# Nanobody mutations at the surface of a Breznakia endonuclease

The starting design is a 117-residue nanobody that sits against a stretch of helices and loops on its target, an endonuclease (possibly just one domain of it) from an unclassified Breznakia.

Target sequence: MYYIYMIRCSDDSIYTGITNDIDKRMKEHYYKLKQAAKYTKTRDVVSLDALWTAENRSLASKLEYYLKKLSKQEKEVLIKDPLQLPCEEYEYQKDITLEKCLKKEA

Starting nanobody: QVQLQESGGGLVQAGGSLRLSCAASGSISSRSILGWYRQAPGKQRELVAVILSGSTAYADSVKGRFTISRDNAKNTVYLQMDSLRPEDTAVYYCNAKSIGGGYSEYWGQGTQVTVSS

Backbone model:
Amino acid sequence: MYYIYMIRCSDDSIYTGITNDIDKRMKEHYYKLKQAAKYTKTRDVVSLDALWTAENRSLASKLEYYLKKLSKQEKEVLIKDPLQLPCEEYEYQKDITLEKCLKKEA
Amino acid sequence: QVQLQESGGGLVQAGGSLRLSCAASGSISSRSILGWYRQAPGKQRELVAVILSGSTAYADSVKGRFTISRDNAKNTVYLQMDSLRPEDTAVYYCNAKSIGGGYSEYWGQGTQVTVSS
Repeated sequence: MYYIYMIRCSDDSIYTGITNDIDKRMKEHYYKLKQAAKYTKTRDVVSLDALWTAENRSLASKLEYYLKKLSKQEKEVLIKDPLQLPCEEYEYQKDITLEKCLKKEA
Repeated sequence: QVQLQESGGGLVQAGGSLRLSCAASGSISSRSILGWYRQAPGKQRELVAVILSGSTAYADSVKGRFTISRDNAKNTVYLQMDSLRPEDTAVYYCNAKSIGGGYSEYWGQGTQVTVSS
């Protein structure tokens, strides 16, 4: 199972990525561990604004690619209405928050 | 497969209003991200407004002056532009993006808006 996520940073920017372990990845970004992206090493992570699951990495990479083509404003409207994506291949995860990811044991 | 055609551009005095329309030939899903972009001479194309379902977002430079809306029955997207400024002078483009079932992106050919001082 793979996750596709959009996180909000302290400069109000949105970073898009994929992972097979959302709890670990959120900790890497938030605490700026060595595995964190270059982008989030210089920006504080404020919230997990959207999260989807997909069966495999290929589907996750496909959605990540499309999301990275969107403008900031297009990402903002998608965050407000995330269930507008076709759901057959992707499932929106409304109950997983940054705070919950940071509190979970790896 | 989807063609977008803008209309409603023209010459207007500063402080005036225009309403742009974007008619689609073909079916645009209610799950599509619809938007208006603009490009002034010598500048990069920039997002102006976007609508997805009932949610909207705007560039900071147009907030409170421009309103995007959609008429699903007419397969048309509108941009109401009020309190126009010379800085709003640009070619305005309609855009549709769909990310479900594969990425699709469509652009209109543009309509000129000129705001005189």

Every structure and binding outcome here is a computer prediction, not a measurement. Residues are numbered sequentially along each chain, not by an antibody scheme.

The nanobody's CDR2 lies along the target's Q73, V77, L78, K80 and Q84. Nanobody residues I33, Y37, L47, V50 and K97 gather around target E74, while I99 and Y103 in CDR3 meet target Y66. Each variant is made from, and compared with, the best design so far, called the template. All mutations are in the nanobody.

## S53G

What does removing this CDR2 side chain do? S53G leaves predicted affinity about the same. Serine rests against target Q84, whereas glycine only grazes Q84 and D81, so the serine contact seems dispensable. The starting design remains the template.

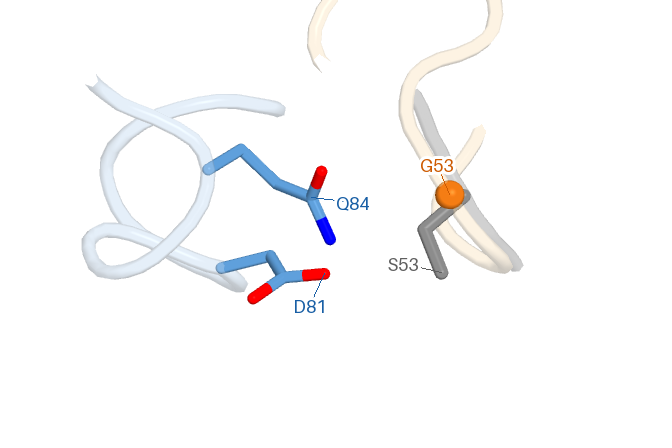
S53G beside target D81 and Q84, with the old side chain in gray, the new one in orange and target residues in blue. Only one of the repeated predictions is pictured each time, with dashes for its possible hydrogen bonds; a bond that most other predictions lack is treated as absent in the text.

## Y103F

How does the design fare without this CDR3 hydroxyl? With Y103F, predicted affinity is essentially unchanged. Tyrosine lies against target Y66 and K69, with a backbone hydrogen bond to Y66. Phenylalanine gives up that bond and K69, stays on Y66 and reaches target K62, L63 and Y90. The exchange appears to be an even one, and the template stays.

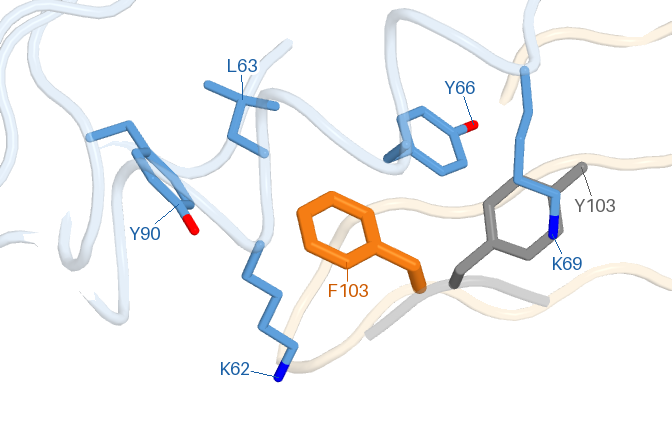
Y103F with target K62, L63, Y66, K69 and Y90.

## L52I/S53G/Y103R

What follows from changing CDR2 and CDR3 together? L52I/S53G/Y103R is expected to be a much weaker binder and is dropped. In the template, L52 covers target V77, L78 and Q84, and Y103 meets target Y66 and K69. The variant cannot be placed reliably, so its contacts are unknown. Since S53G alone is neutral, suspicion falls on the reshaped position 52 or on an arginine near the positive K69.

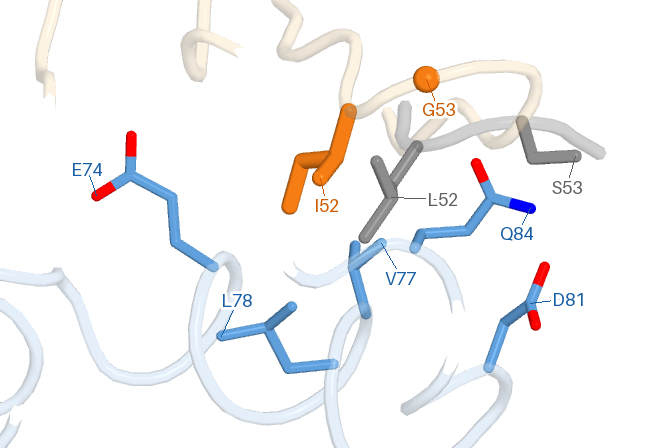
L52I and S53G with target E74, V77, L78, D81 and Q84.

## R31S/L52V/S55W

What if two side chains shrink while another grows? Predicted affinity decreases sharply with R31S/L52V/S55W, and the template is kept. No dependable binding geometry emerges. Serine and valine may fall short of target Q84 and L78, respectively, and tryptophan may crowd the spot beside target V77 and K80, but these effects cannot be separated.

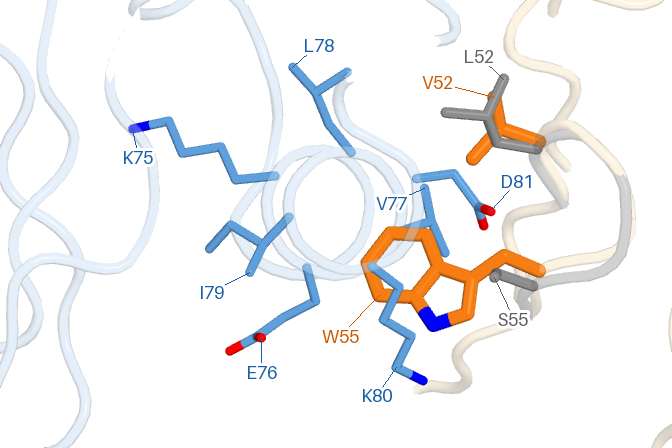
S55W and L52V, overlaid on the template's pose, with target V77, L78, K80 and D81.

## L52V

What does valine at 52 do by itself? L52V is expected to reduce affinity, so leucine stays. Valine still meets target V77 and Q84 but no longer reaches L78. The nanobody's I33 picks up L78, while its V50 loses target Q73 and V77. The shorter side chain probably fills this hydrophobic patch less well and unsettles its neighbors.

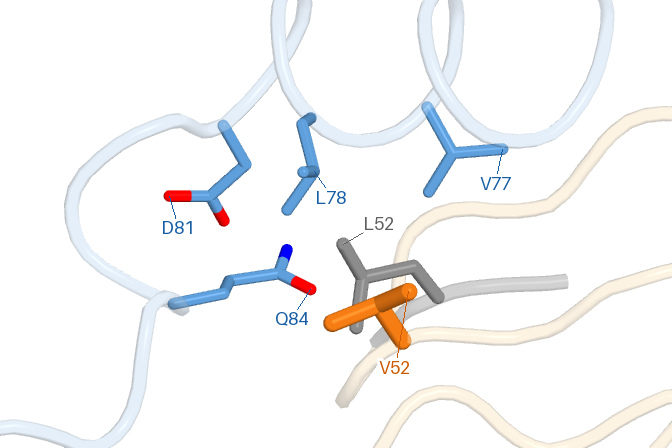
L52V with target V77, L78, D81 and Q84.

## L52K/S53M/G101S

How do longer CDR2 side chains fare alongside a CDR3 serine? L52K/S53M/G101S is expected to weaken binding greatly and is set aside. Its position on the target is uncertain. Lysine would bring a charge to the nonpolar target V77 and L78, a plausible cost. Methionine near target Q84, or replacing the glycine that skims target P86, could also contribute.

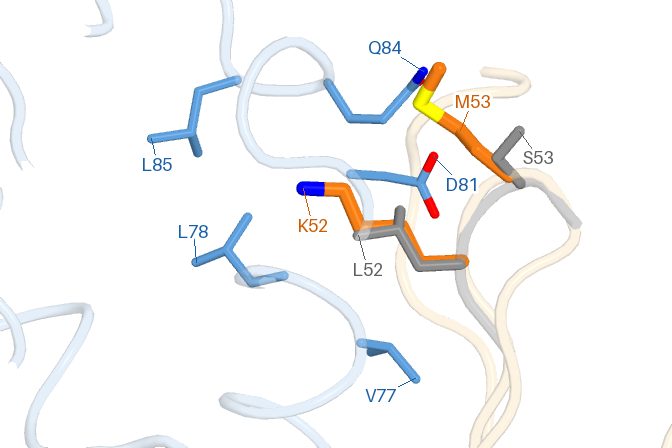
L52K and S53M, overlaid on the template's pose, with target V77, L78, D81, Q84 and L85.

## S55G/G102E/Y103R

What happens when CDR3 gains charges and CDR2 loses a serine? With S55G/G102E/Y103R, predicted affinity decreases steeply, and the template stands. The model finds no trustworthy arrangement. Glycine removes the side chain beside target V77 and K80, while glutamate and arginine replace a flexible residue and an aromatic one near target Y66. Both variants carrying Y103R fare badly, though neither isolates it.

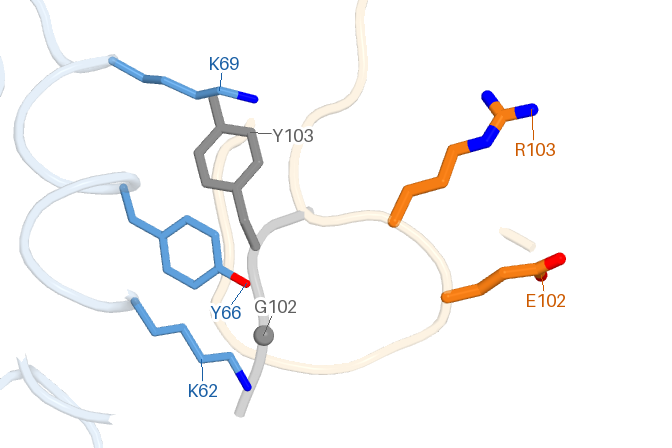
Y103R and G102E, overlaid on the template's pose, with target K62, Y66 and K69.

## A57Q/S98Q/I99F

What do two glutamines and an aromatic ring do? A57Q/S98Q/I99F is expected to be a stronger binder and becomes the template. Isoleucine at 99 meets target Y66 and L85, and phenylalanine extends that reach to K62, L63, C87 and Y90. Q57 adds target E76 and V77 to alanine's contact with Q73, while Q98 only brushes target Y66.

The broader coverage may outweigh the loss of backbone hydrogen bonds from nanobody T56 and Y103, although no single mutation can take the credit.

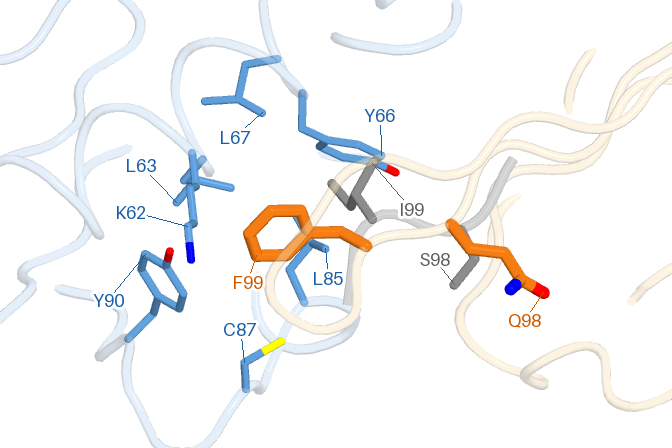
I99F and S98Q with target K62, L63, Y66, L85, C87 and Y90.

## S53G/G54K/G100S

What comes of moving the glycines around? Predicted affinity increases with S53G/G54K/G100S, which becomes the new template. The contacts do not explain why. Position 53 gives up a hydrogen bond it had acquired to target D81, K54 only skims D81, and S100 has no lasting target contact. Loop shape or a loose attraction between lysine and aspartate might be involved.

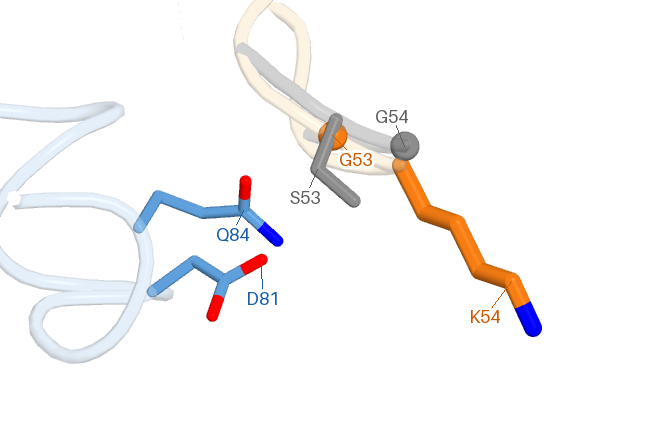
S53G and G54K with target D81 and Q84.

## L52I

Does it matter where the side chain at 52 branches? L52I is expected to be a weaker binder, so the template keeps leucine. Isoleucine meets the same target residues, V77, L78 and Q84. Elsewhere, nanobody F99 loses target L85 and nanobody T56 regains its backbone bond to target K80. Isoleucine and valine both branch next to the backbone, which suggests that shape matters here as well as hydrophobicity.

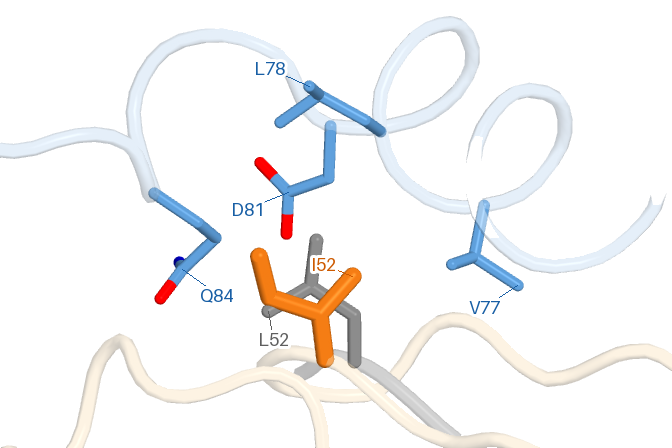
L52I with target V77, L78, D81 and Q84.

## R31K/S32A/Q57A

What if two conservative CDR1 changes accompany a return to alanine at 57? R31K/S32A/Q57A has little effect on predicted affinity and is not carried forward. Lysine keeps arginine's contacts with target Q84 and P86, and position 32 stays clear of the target. A57 retains target Q73 but loses E76 and V77, hinting that glutamine's extra reach contributes little.

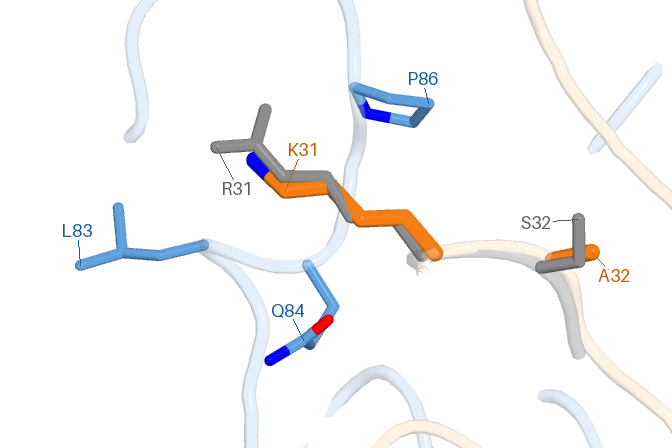
R31K and S32A with target L83, Q84 and P86.

## K97E

What does reversing a CDR3 charge do? K97E is expected to reduce affinity drastically, and lysine stays. K97 forms a salt bridge with target E74, whereas the variant has no reliable placement. Glutamate would break that bridge and bring two negative charges together. As this is a lone mutation, the loss can be assigned to position 97.

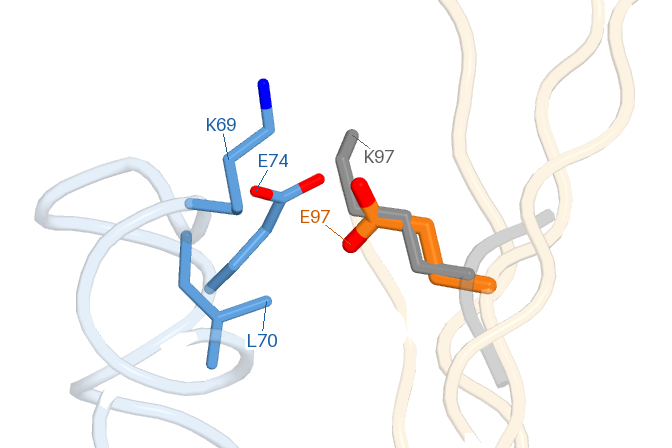
K97E, overlaid on the template's pose, with target K69, L70 and E74.

## I33E/L52Y/Y103S

How does the interface respond to changes in all three CDRs? I33E/L52Y/Y103S is expected to be a far weaker binder and is discarded. Its contacts cannot be read with confidence. Glutamate replaces a hydrophobic residue beside target L70 and the negative E74, tyrosine may be too large for the leucine site, and serine removes the ring against target Y65, Y66 and K69. Any of these could be costly.

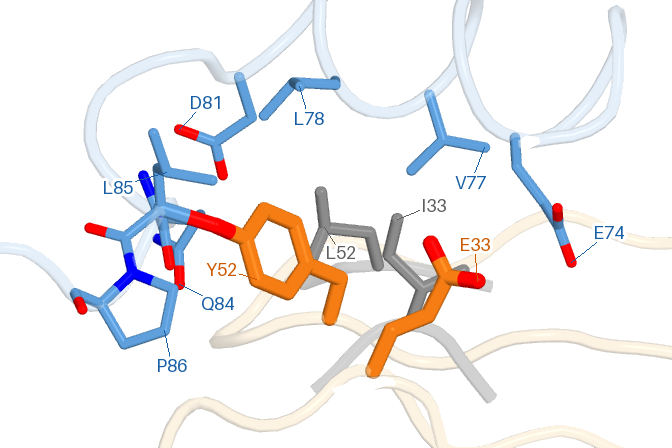
L52Y and I33E with target E74, V77, L78, Q84 and L85.

## F99H

What does a smaller, more polar ring do at 99? F99H is expected to enhance affinity and joins the template. Histidine keeps target L63, Y66, L85 and Y90, and trades K62 for C87. Meanwhile, nanobody R31 leaves target Q84 and forms a salt bridge with E88, nanobody L52 reaches target L85, and nanobody K97 gains a backbone hydrogen bond to target Y66. The compact ring may let the surrounding loops settle more closely.

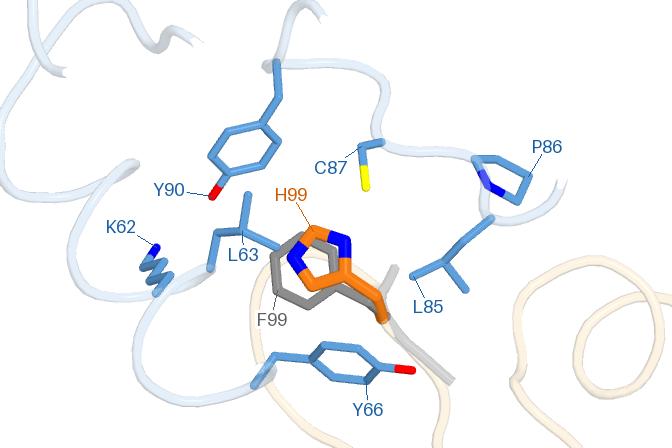
F99H with target K62, L63, Y66, L85, C87 and Y90.

## S55T/Q57A/H99F

What if threonine enters at 55 while two positions revert? Predicted affinity decreases for S55T/Q57A/H99F, leaving the template in place. Threonine keeps target V77 and K80 but lacks serine's hydrogen bond to D81, and alanine again loses target E76 and V77. The links to target E88, L85 and Y66 that arrived with histidine also disappear. That fits a preference for H99, though the other mutations may share the cost.

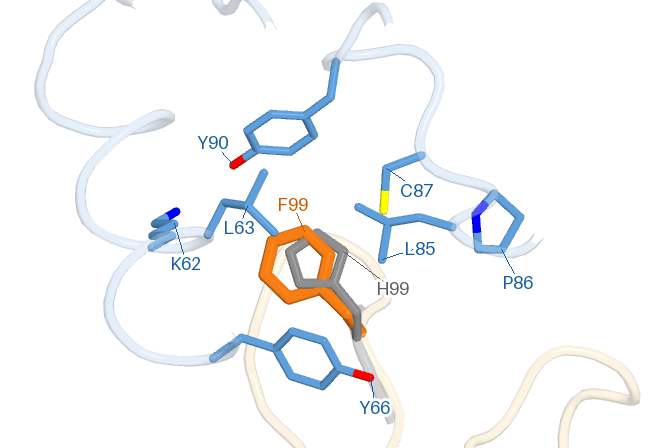
H99F with target K62, L63, Y66, L85, C87 and Y90.

## S32D/G101L/G102N

What happens when CDR3 glycines gain side chains and CDR1 gains an acid? S32D/G101L/G102N is expected to reduce affinity greatly and is not kept. L101 reaches target E89, N102 grazes target K62, and D32 makes no lasting contact. Here too, nanobody R31 loses its bridge to E88, L52 loses L85, and K97 loses its bond to Y66. The glycines may permit a favorable loop shape, but an effect of the aspartate cannot be excluded.

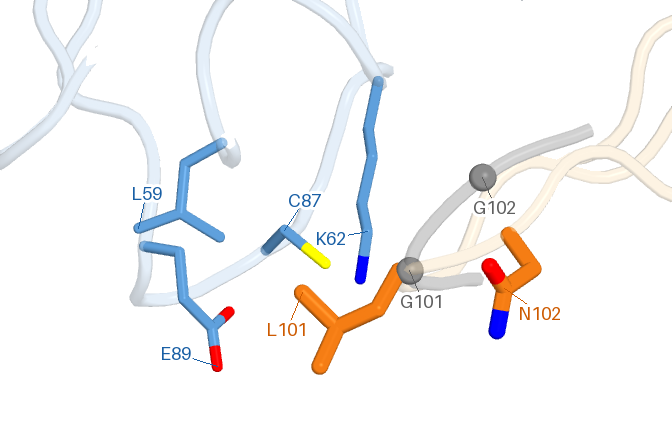
G101L and G102N with target L59, K62, C87 and E89.

## The final design

The best design is the template reached with F99H, which carries S53G/G54K/A57Q/S98Q/I99H/G100S relative to the start. It is expected to be a much stronger binder than the starting nanobody, and its interface is modelled with confidence.

Final nanobody: QVQLQESGGGLVQAGGSLRLSCAASGSISSRSILGWYRQAPGKQRELVAVILGKSTQYADSVKGRFTISRDNAKNTVYLQMDSLRPEDTAVYYCNAKQHSGGYSEYWGQGTQVTVSS

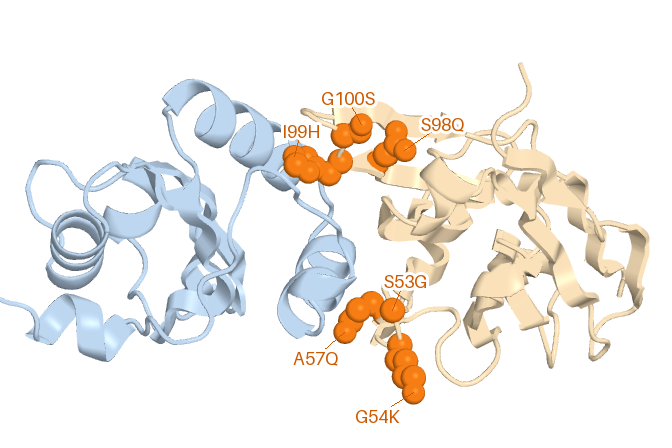
The final complex, with the target in pale blue, the nanobody in pale orange and the side chains that differ from the start as orange spheres.

## What this target wants from a binder

The predictions favor a positive side chain at nanobody position 97, paired with target E74 and surrounded by the hydrogen-bonding Y37 and the nonpolar I33 and V50. At 52 they favor leucine, covering target V77, L78 and L85. At 99 they favor a compact ring among target L63, Y66, L85, C87 and Y90, with histidine ahead of phenylalanine.

Supporting contacts come from an aromatic residue at 103 against target Y66, arginine at 31 beside target E88, and serine at 55 bonding to target D81. Position 53 tolerates glycine, and the case for glutamine at 57 is weak.

The clearest things to avoid are glutamate at 97 and valine or isoleucine at 52. The predictions also disfavor an acid at 33, lysine or tyrosine at 52, a nonaromatic residue at 103, and replacing the glycines at 101 and 102, although that evidence comes only from combined mutations.